Student: The target is an Lrp/AsnC family transcriptional regulator from Thermoprotei: MRPEETEPFIKIAAASFIVSTPSGGDKIVAYVILVVEVGREYEVLRKLLEMDVVSEAHVVYGEFDVITKLEVGNLEELEEAVMNIRRIPGVIRSSTLISA

The starting antibody Fv, numbered sequentially along each chain, is: VH: QVQLQQSDAELVKPGASVKISCKASGYTYTNFLGHWVKQKPEQGLEWIGYILGQLDFIKYNEKFKGKATLTADKSSSTAYMQLNSLTSEDSAVYFCKMRINDYWGQGTTLTVSS VL: DIVMTQSQKFMSTSLGNRVSVTCKASQNIYNQLAWFQQKPGQSPKTLIYSAHRRASGVPDRFTGSGSGTDFTLTINNVQSEDLAEYFCQQFFDAPYTFGGGTKLEIK

The predicted pose of the binder on its target:
Amino acid sequence: MRPEETEPFIKIAAASFIVSTPSGGDKIVAYVILVVEVGREYEVLRKLLEMDVVSEAHVVYGEFDVITKLEVGNLEELEEAVMNIRRIPGVIRSSTLISA
Amino acid sequence: QVQLQQSDAELVKPGASVKISCKASGYTYTNFLGHWVKQKPEQGLEWIGYILGQLDFIKYNEKFKGKATLTADKSSSTAYMQLNSLTSEDSAVYFCKMRINDYWGQGTTLTVSS
Amino acid sequence: DIVMTQSQKFMSTSLGNRVSVTCKASQNIYNQLAWFQQKPGQSPKTLIYSAHRRASGVPDRFTGSGSGTDFTLTINNVQSEDLAEYFCQQFFDAPYTFGGGTKLEIK
């Protein structure tokens, strides 16, 4: 399924959207879109994939450089995860989309 | 609920190699990340390394480079650790875990004895 | 390497008491710390992650606090089943090092 369809990129989620995970717990699914320093895309990707909350991450082409899918237990955990992502060397900016 | 089943205990002679397996069931993430940890009774816990199955990327604790070789079979959700040139210092319990917050495997006891 | 120090190797307490296990990092690790419990003859079990978040199924008498370099695991109303060794581990930068452990004995 294309990542630009209704699920991953077009939902501007308020806390009213809850998506259950297939792993048997209620998880919030969010996508974080990153702009990174040229040449550090795979370094950032590896740091993302080390994080427990990151279920997938990809280098992409176009306006943004990396997309990552997060699965967290609540919005406070999401905020903490995004702060940790922004601390990864090479991350210039991030945008967070919460899945419905 | 991830369940990790490790291979059975090993009794081996110095100089041999062993390959320890860790099979995950119930694992639904596309990011296959396997960590390995060594425990000796009086020396505590040591992180050996991890394998990122998505990228075929391995990161080792420098202390274990050359001692440990990590591999994975993504189709069976199984991680492997091979330990080479065994000595009595390698006698320990070895654990796998797939995520920081998930269950640990039950451990595999390795005894290196003449 | 980031050195994780648990200065208390052994602690002894009585049922119902409150105990605190400390862990110090040699550099700022923000909140990227976990606490594990290992009962005799068993695999470690995650108690706390992200310095303060309880893992699923962990009783609320276990709490984690701290950030940066100084971290504390607090066990309130200590129970007999809390006889275990407690380890911290940092997840900020590889190698992901452990503290030396703190063994809790219950009188």

Tutor: All structures here are computed, so read every effect on binding as a prediction, not a measurement.

Student: What does heavy-chain Ile100Asn do?

Tutor: Ile100, in CDR-H3, rests against target Asp52 and hydrogen-bonds to it through its own backbone. The swap is expected to help and is carried forward. Asn100 keeps both contacts and adds a hydrogen bond to the backbone of target Glu50, probably satisfying a polar group that isoleucine cannot.

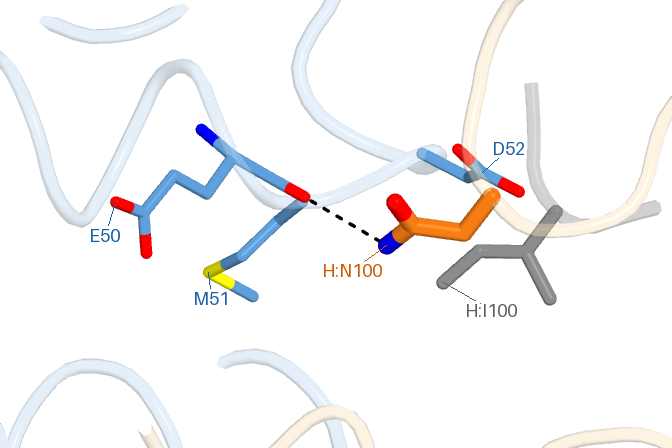
Heavy-chain Ile100Asn, with the old side chain gray, the new one orange, and target Glu50, Met51 and Asp52 blue. Only one of the repeated predictions is pictured each time, with dashes for its possible hydrogen bonds; the description keeps to bonds found in a majority of the models.

Student: And light-chain Arg53Lys?

Tutor: Arg53, in CDR-L2, forms salt bridges with target Glu76 and Glu80 and touches Glu77. This variant is predicted to bind far worse than the best design so far, with no reliable placement on the target. Charge alone seems insufficient; arginine's broad guanidinium may be needed to span both glutamates.

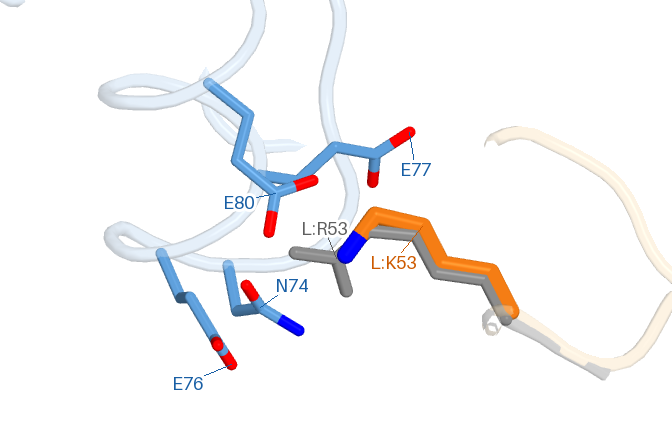
Light-chain Arg53Lys, overlaid on the earlier pose, with target Glu76, Glu77 and Glu80.

Student: What about light-chain Asn31Tyr?

Tutor: This CDR-L1 asparagine hydrogen-bonds to target Glu80 and Asn84. Tyrosine is predicted to be very damaging. Its contacts are uncertain, but the ring may be too bulky here.

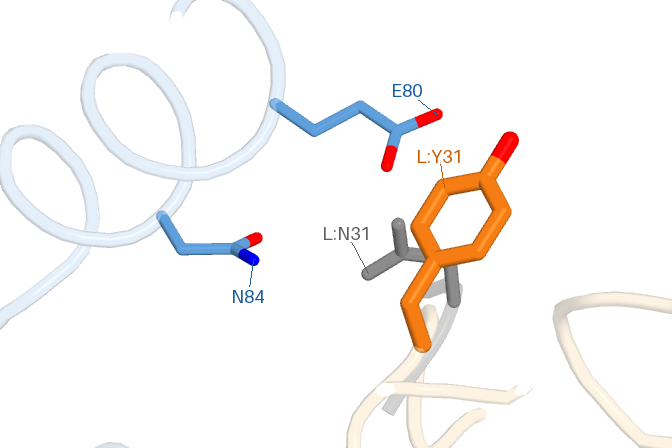
Light-chain Asn31Tyr beside target Glu80 and Asn84.

Student: How does heavy-chain Asn100Glu fare?

Tutor: Asn100 contacts target Asp52 and the Glu50 backbone, and the swap is expected to hurt. Glu100 loses the Glu50 bond and puts negative charge near Asp52, while heavy-chain Asn101 loses a bond to that aspartate. Repulsion likely contributes, despite new light-chain contacts.

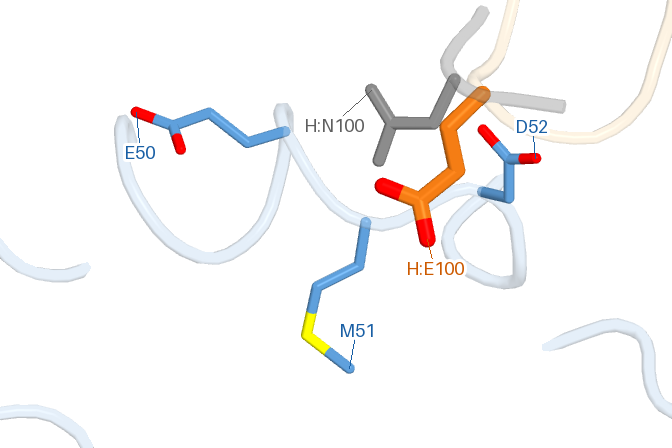
Heavy-chain Asn100Glu with target Glu50, Met51 and Asp52.

Student: And heavy-chain Asn100Gln?

Tutor: Starting from the same contacts, it is predicted to be tolerated without gain, so Asn100 stays. Glutamine also bonds to the target's Glu50 backbone, suggesting that a neutral amide matters more than its length.

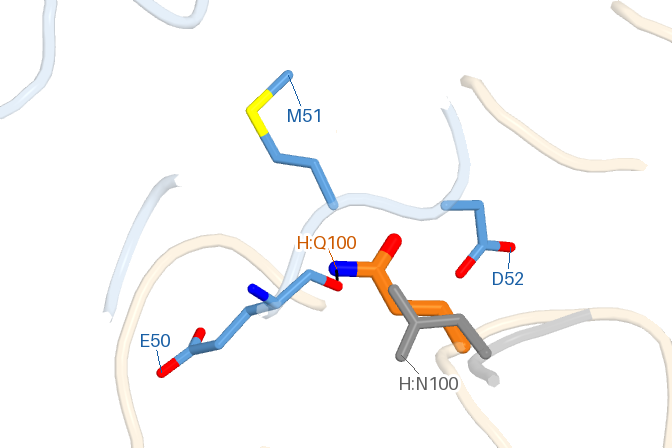
Heavy-chain Asn100Gln with target Glu50, Met51 and Asp52.

Student: What about heavy-chain Asn31Ser/light-chain Asn31Leu?

Tutor: Heavy-chain Asn31, in CDR-H1, bonds to the backbone of target Leu49 and Val54; its light-chain namesake bonds to Glu80 and Asn84. The pair is predicted to bind much worse. Serine hardly reaches the target, and leucine merely leans on Glu80. Lost hydrogen bonds are the likely cost, though neither swap can be singled out.

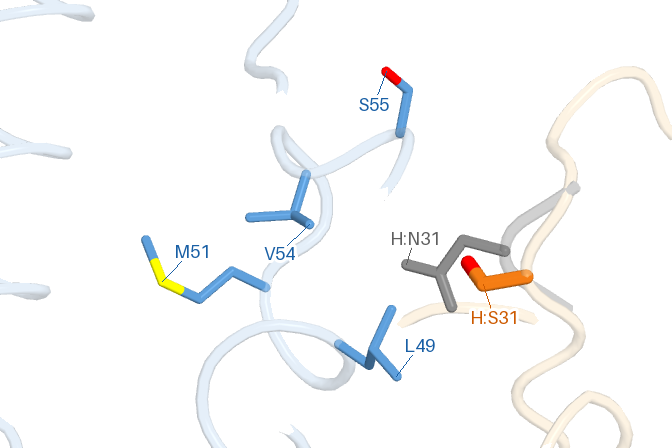
Heavy-chain Asn31Ser near target Leu49, Val54 and Ser55.

Student: And heavy-chain Arg99Asn/light-chain Asn31Thr?

Tutor: Arg99, in CDR-H3, lies against target Asp52 and bonds to its backbone, while Asn31 holds target Glu80 and Asn84. These swaps are expected to hurt badly. No dependable complex emerges, so the cause stays unclear.

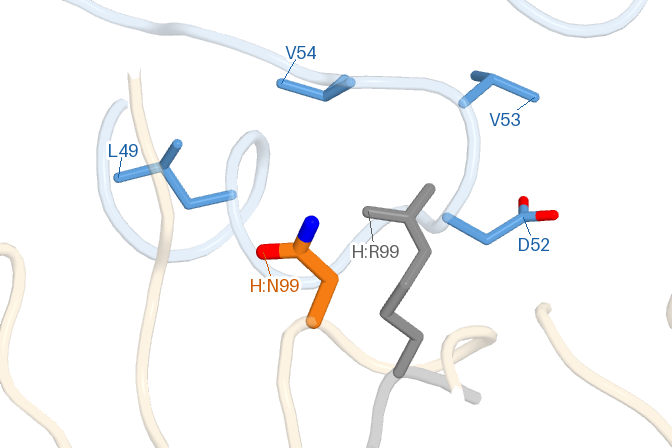
Heavy-chain Arg99Asn near target Leu49, Asp52 and Val54.

Student: What does heavy-chain Thr30Ile do?

Tutor: Thr30, in CDR-H1, bonds to the backbone of target Ser55. Predicted binding is about unchanged, and the swap is not kept. Isoleucine only grazes target Ser55 and Glu56, so that bond appears dispensable.

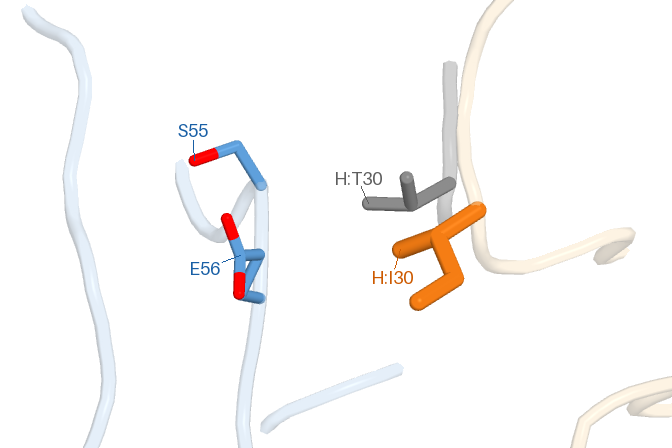
Heavy-chain Thr30Ile beside target Ser55 and Glu56.

Student: And heavy-chain Tyr50Asp?

Tutor: Tyr50, in CDR-H2, presses against target Glu50 and hydrogen-bonds to it. Aspartate is predicted to be damaging. It forms a salt bridge with target Arg46 but sits near Glu50, and the binder shifts, losing bonds to the target's Val54 and Ser55 backbone. Repulsion and the missing ring probably outweigh the gains.

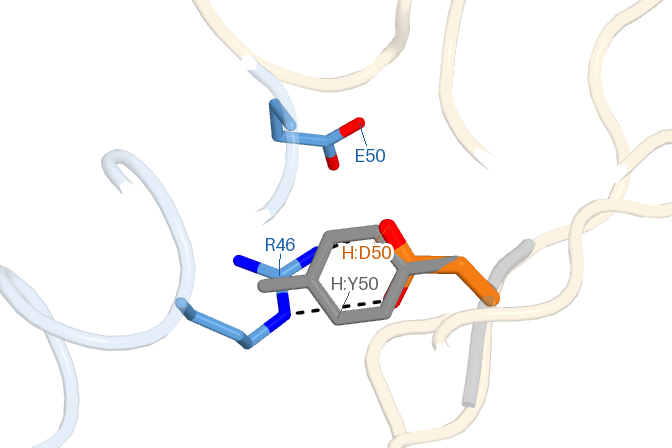
Heavy-chain Tyr50Asp with target Arg46 and Glu50, the old binder overlaid on the new pose.

Student: What about heavy-chain Leu52Val?

Tutor: Leu52, in CDR-H2, nestles against target Arg46 and Leu49. The variant is predicted to bind far worse. Valine retains only Leu49, apparently being too short to reach both.

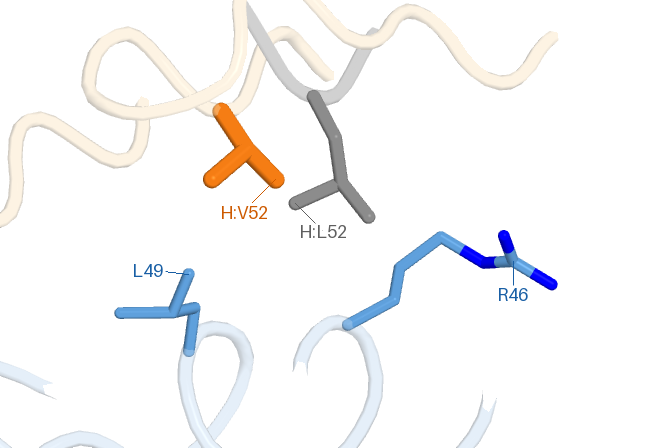
Heavy-chain Leu52Val with target Arg46 and Leu49.

Student: And heavy-chain Leu33Asn?

Tutor: Leu33, in CDR-H1, touches target Glu50. The swap is predicted to be advantageous and joins Asn100 in the best design so far. Asn33 bonds to the backbone of target Leu49, and heavy-chain Leu52 now touches Glu50, though heavy-chain Thr30 loses its bond. Again, an amide seems to suit exposed target backbone.

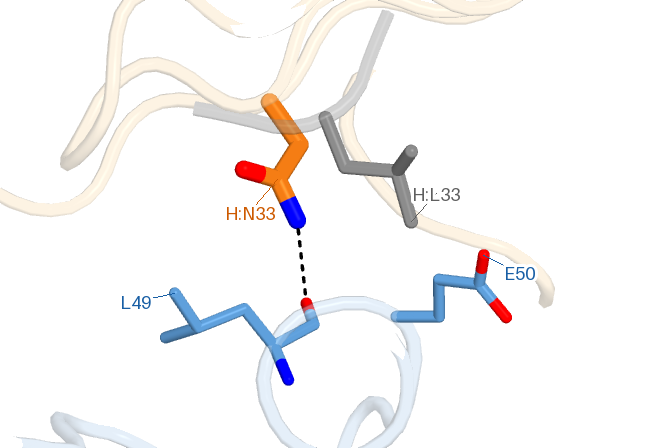
Heavy-chain Leu33Asn beside target Leu49 and Glu50.

Student: How does heavy-chain Arg99Gly/light-chain His52Lys fare?

Tutor: Arg99 holds target Asp52, and His52, in CDR-L2, bonds to target Glu80. Together the swaps are expected to hurt. Lysine gains salt bridges with target Glu76 and Glu80, while glycine scarcely meets Asp52. Losing arginine may outweigh those bridges, but the effects are not separated.

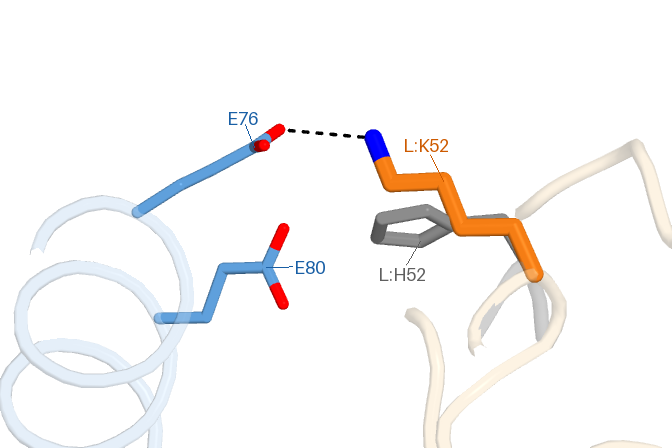
Light-chain His52Lys with target Glu76 and Glu80.

Student: What about heavy-chain Leu52Ile?

Tutor: Leu52 now contacts target Arg46, Leu49 and Glu50. With isoleucine, the design is predicted to bind worse. The Glu50 contact disappears, perhaps because branching nearer the backbone fits less well.

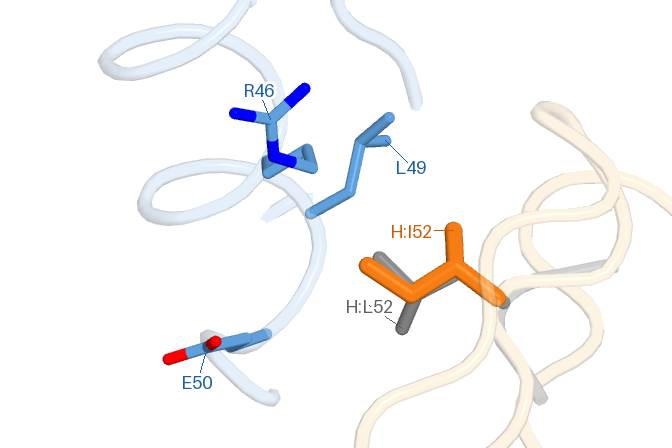
Heavy-chain Leu52Ile with target Arg46, Leu49 and Glu50.

Student: And heavy-chain Leu52Phe?

Tutor: Replacing that same leucine with a ring is predicted to be severely damaging. The binder finds no convincing position, possibly because the space is too tight.

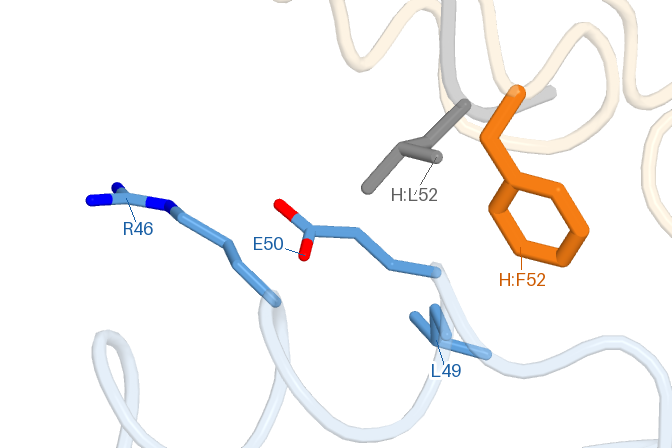
Heavy-chain Leu52Phe, overlaid on the earlier pose, with target Arg46, Leu49 and Glu50.

Student: What does heavy-chain Thr30Pro/Leu55Ile do?

Tutor: Thr30 now lacks a steady contact, while Leu55, in CDR-H2, covers target Leu45, Arg46 and Leu49. This variant is predicted to bind better, and both swaps are kept. Pro30 brushes target Ser55 and Glu56, Ile55 retains the two leucines, and heavy-chain Gln54 gains contact with Glu56. Heavy-chain Asp102 also comes near the like-charged target Asp52. These contacts do not clearly explain the gain; proline might steady its loop, but neither swap can take sole credit.

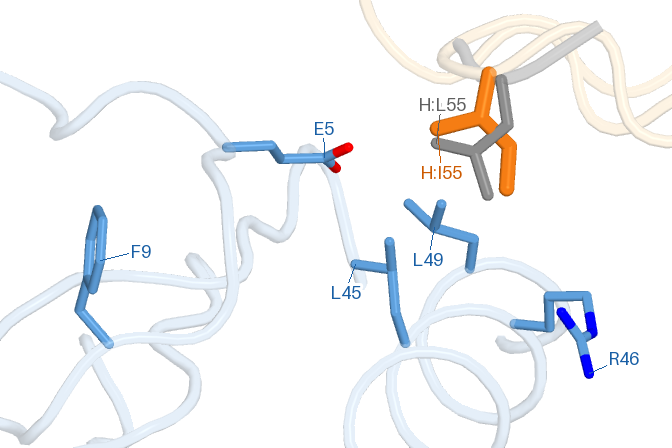
Heavy-chain Leu55Ile near target Leu45, Arg46 and Leu49.

Student: And heavy-chain Ile55Thr/Arg99Ile?

Tutor: Ile55 sits on target Leu45 and Leu49, and Arg99 on target Asp52. The pair is expected to hurt greatly and yields no trustworthy structure. Reduced hydrophobic packing, loss of arginine's hydrogen bond, or both could be responsible.

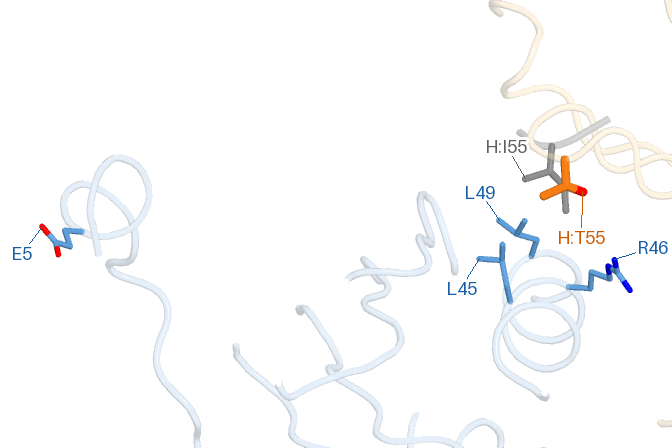
Heavy-chain Ile55Thr near target Leu45, Arg46 and Leu49.

Student: What about heavy-chain Leu52Ala?

Tutor: Leu52 still spans target Arg46, Leu49 and Glu50. The alanine variant is predicted to bind far worse. It only skims Leu49, and heavy-chain Asn31 loses its bonds to the target backbone, suggesting that leucine also supports neighboring contacts.

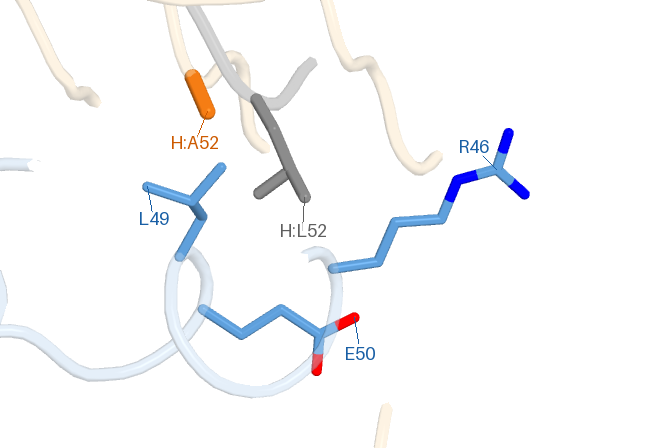
Heavy-chain Leu52Ala with target Arg46, Leu49 and Glu50.

Student: And heavy-chain Asn31Ile/Arg99Asn?

Tutor: Asn31 bonds to the target backbone at Leu49 and Val54, and Arg99 at Asp52. The combination is predicted to be highly damaging, leaving the binding geometry unresolved. Isoleucine's side chain cannot hydrogen-bond and asparagine lacks arginine's reach, so either may contribute.

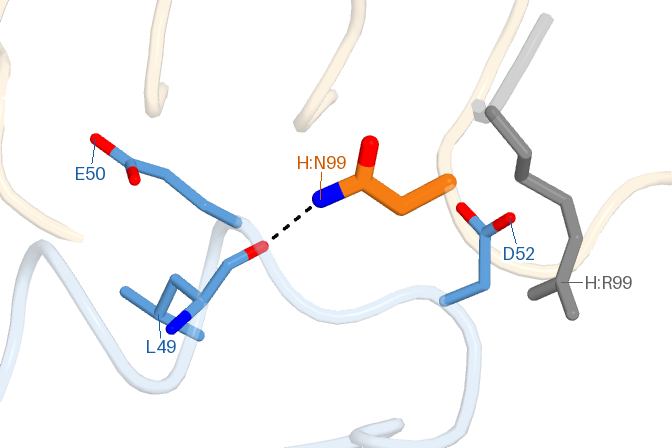
Heavy-chain Arg99Asn near target Leu49, Glu50 and Asp52.

Student: Which design is best overall?

Tutor: Heavy-chain Thr30Pro/Leu33Asn/Leu55Ile/Ile100Asn, with the light chain unchanged, is predicted to bind far better than the start: VH: QVQLQQSDAELVKPGASVKISCKASGYTYPNFNGHWVKQKPEQGLEWIGYILGQIDFIKYNEKFKGKATLTADKSSSTAYMQLNSLTSEDSAVYFCKMRNNDYWGQGTTLTVSS VL: DIVMTQSQKFMSTSLGNRVSVTCKASQNIYNQLAWFQQKPGQSPKTLIYSAHRRASGVPDRFTGSGSGTDFTLTINNVQSEDLAEYFCQQFFDAPYTFGGGTKLEIK

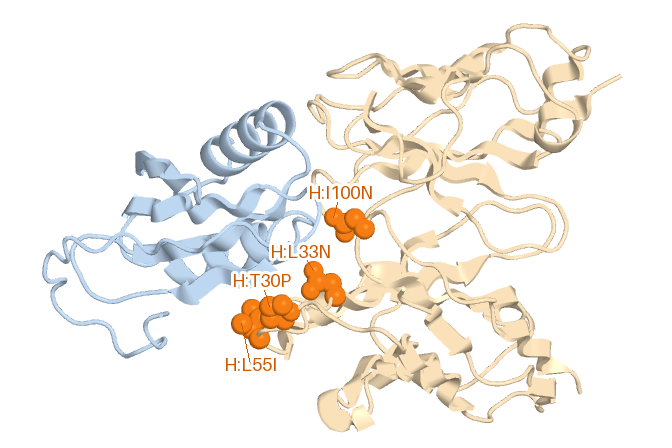
The final complex, with the target pale blue, the binder pale orange and the changed side chains as orange spheres.

Student: What does this target want from a binder?

Tutor: The predictions favor neutral amides at heavy-chain positions 31, 33 and 100, bonding to the target backbone at Leu49, Glu50 and Val54. They also favor hydrophobic packing around target Leu45 and Leu49, with leucine specifically at heavy-chain 52 and an aliphatic residue at 55. Heavy-chain Tyr50 suits target Glu50, while heavy-chain position 30 is permissive.

On the light chain, they favor Arg53 against target Glu76 and Glu80, and Asn31 against Glu80 and Asn84. Heavy-chain Arg99 looks worth keeping too, although the evidence for it, as for heavy-chain Asn31, comes only from paired swaps.

They argue against acidic side chains facing target Glu50 or Asp52, and against rings at heavy-chain 52 or light-chain 31. Even conservative swaps are expected to hurt where a side chain's exact shape appears to carry the contact.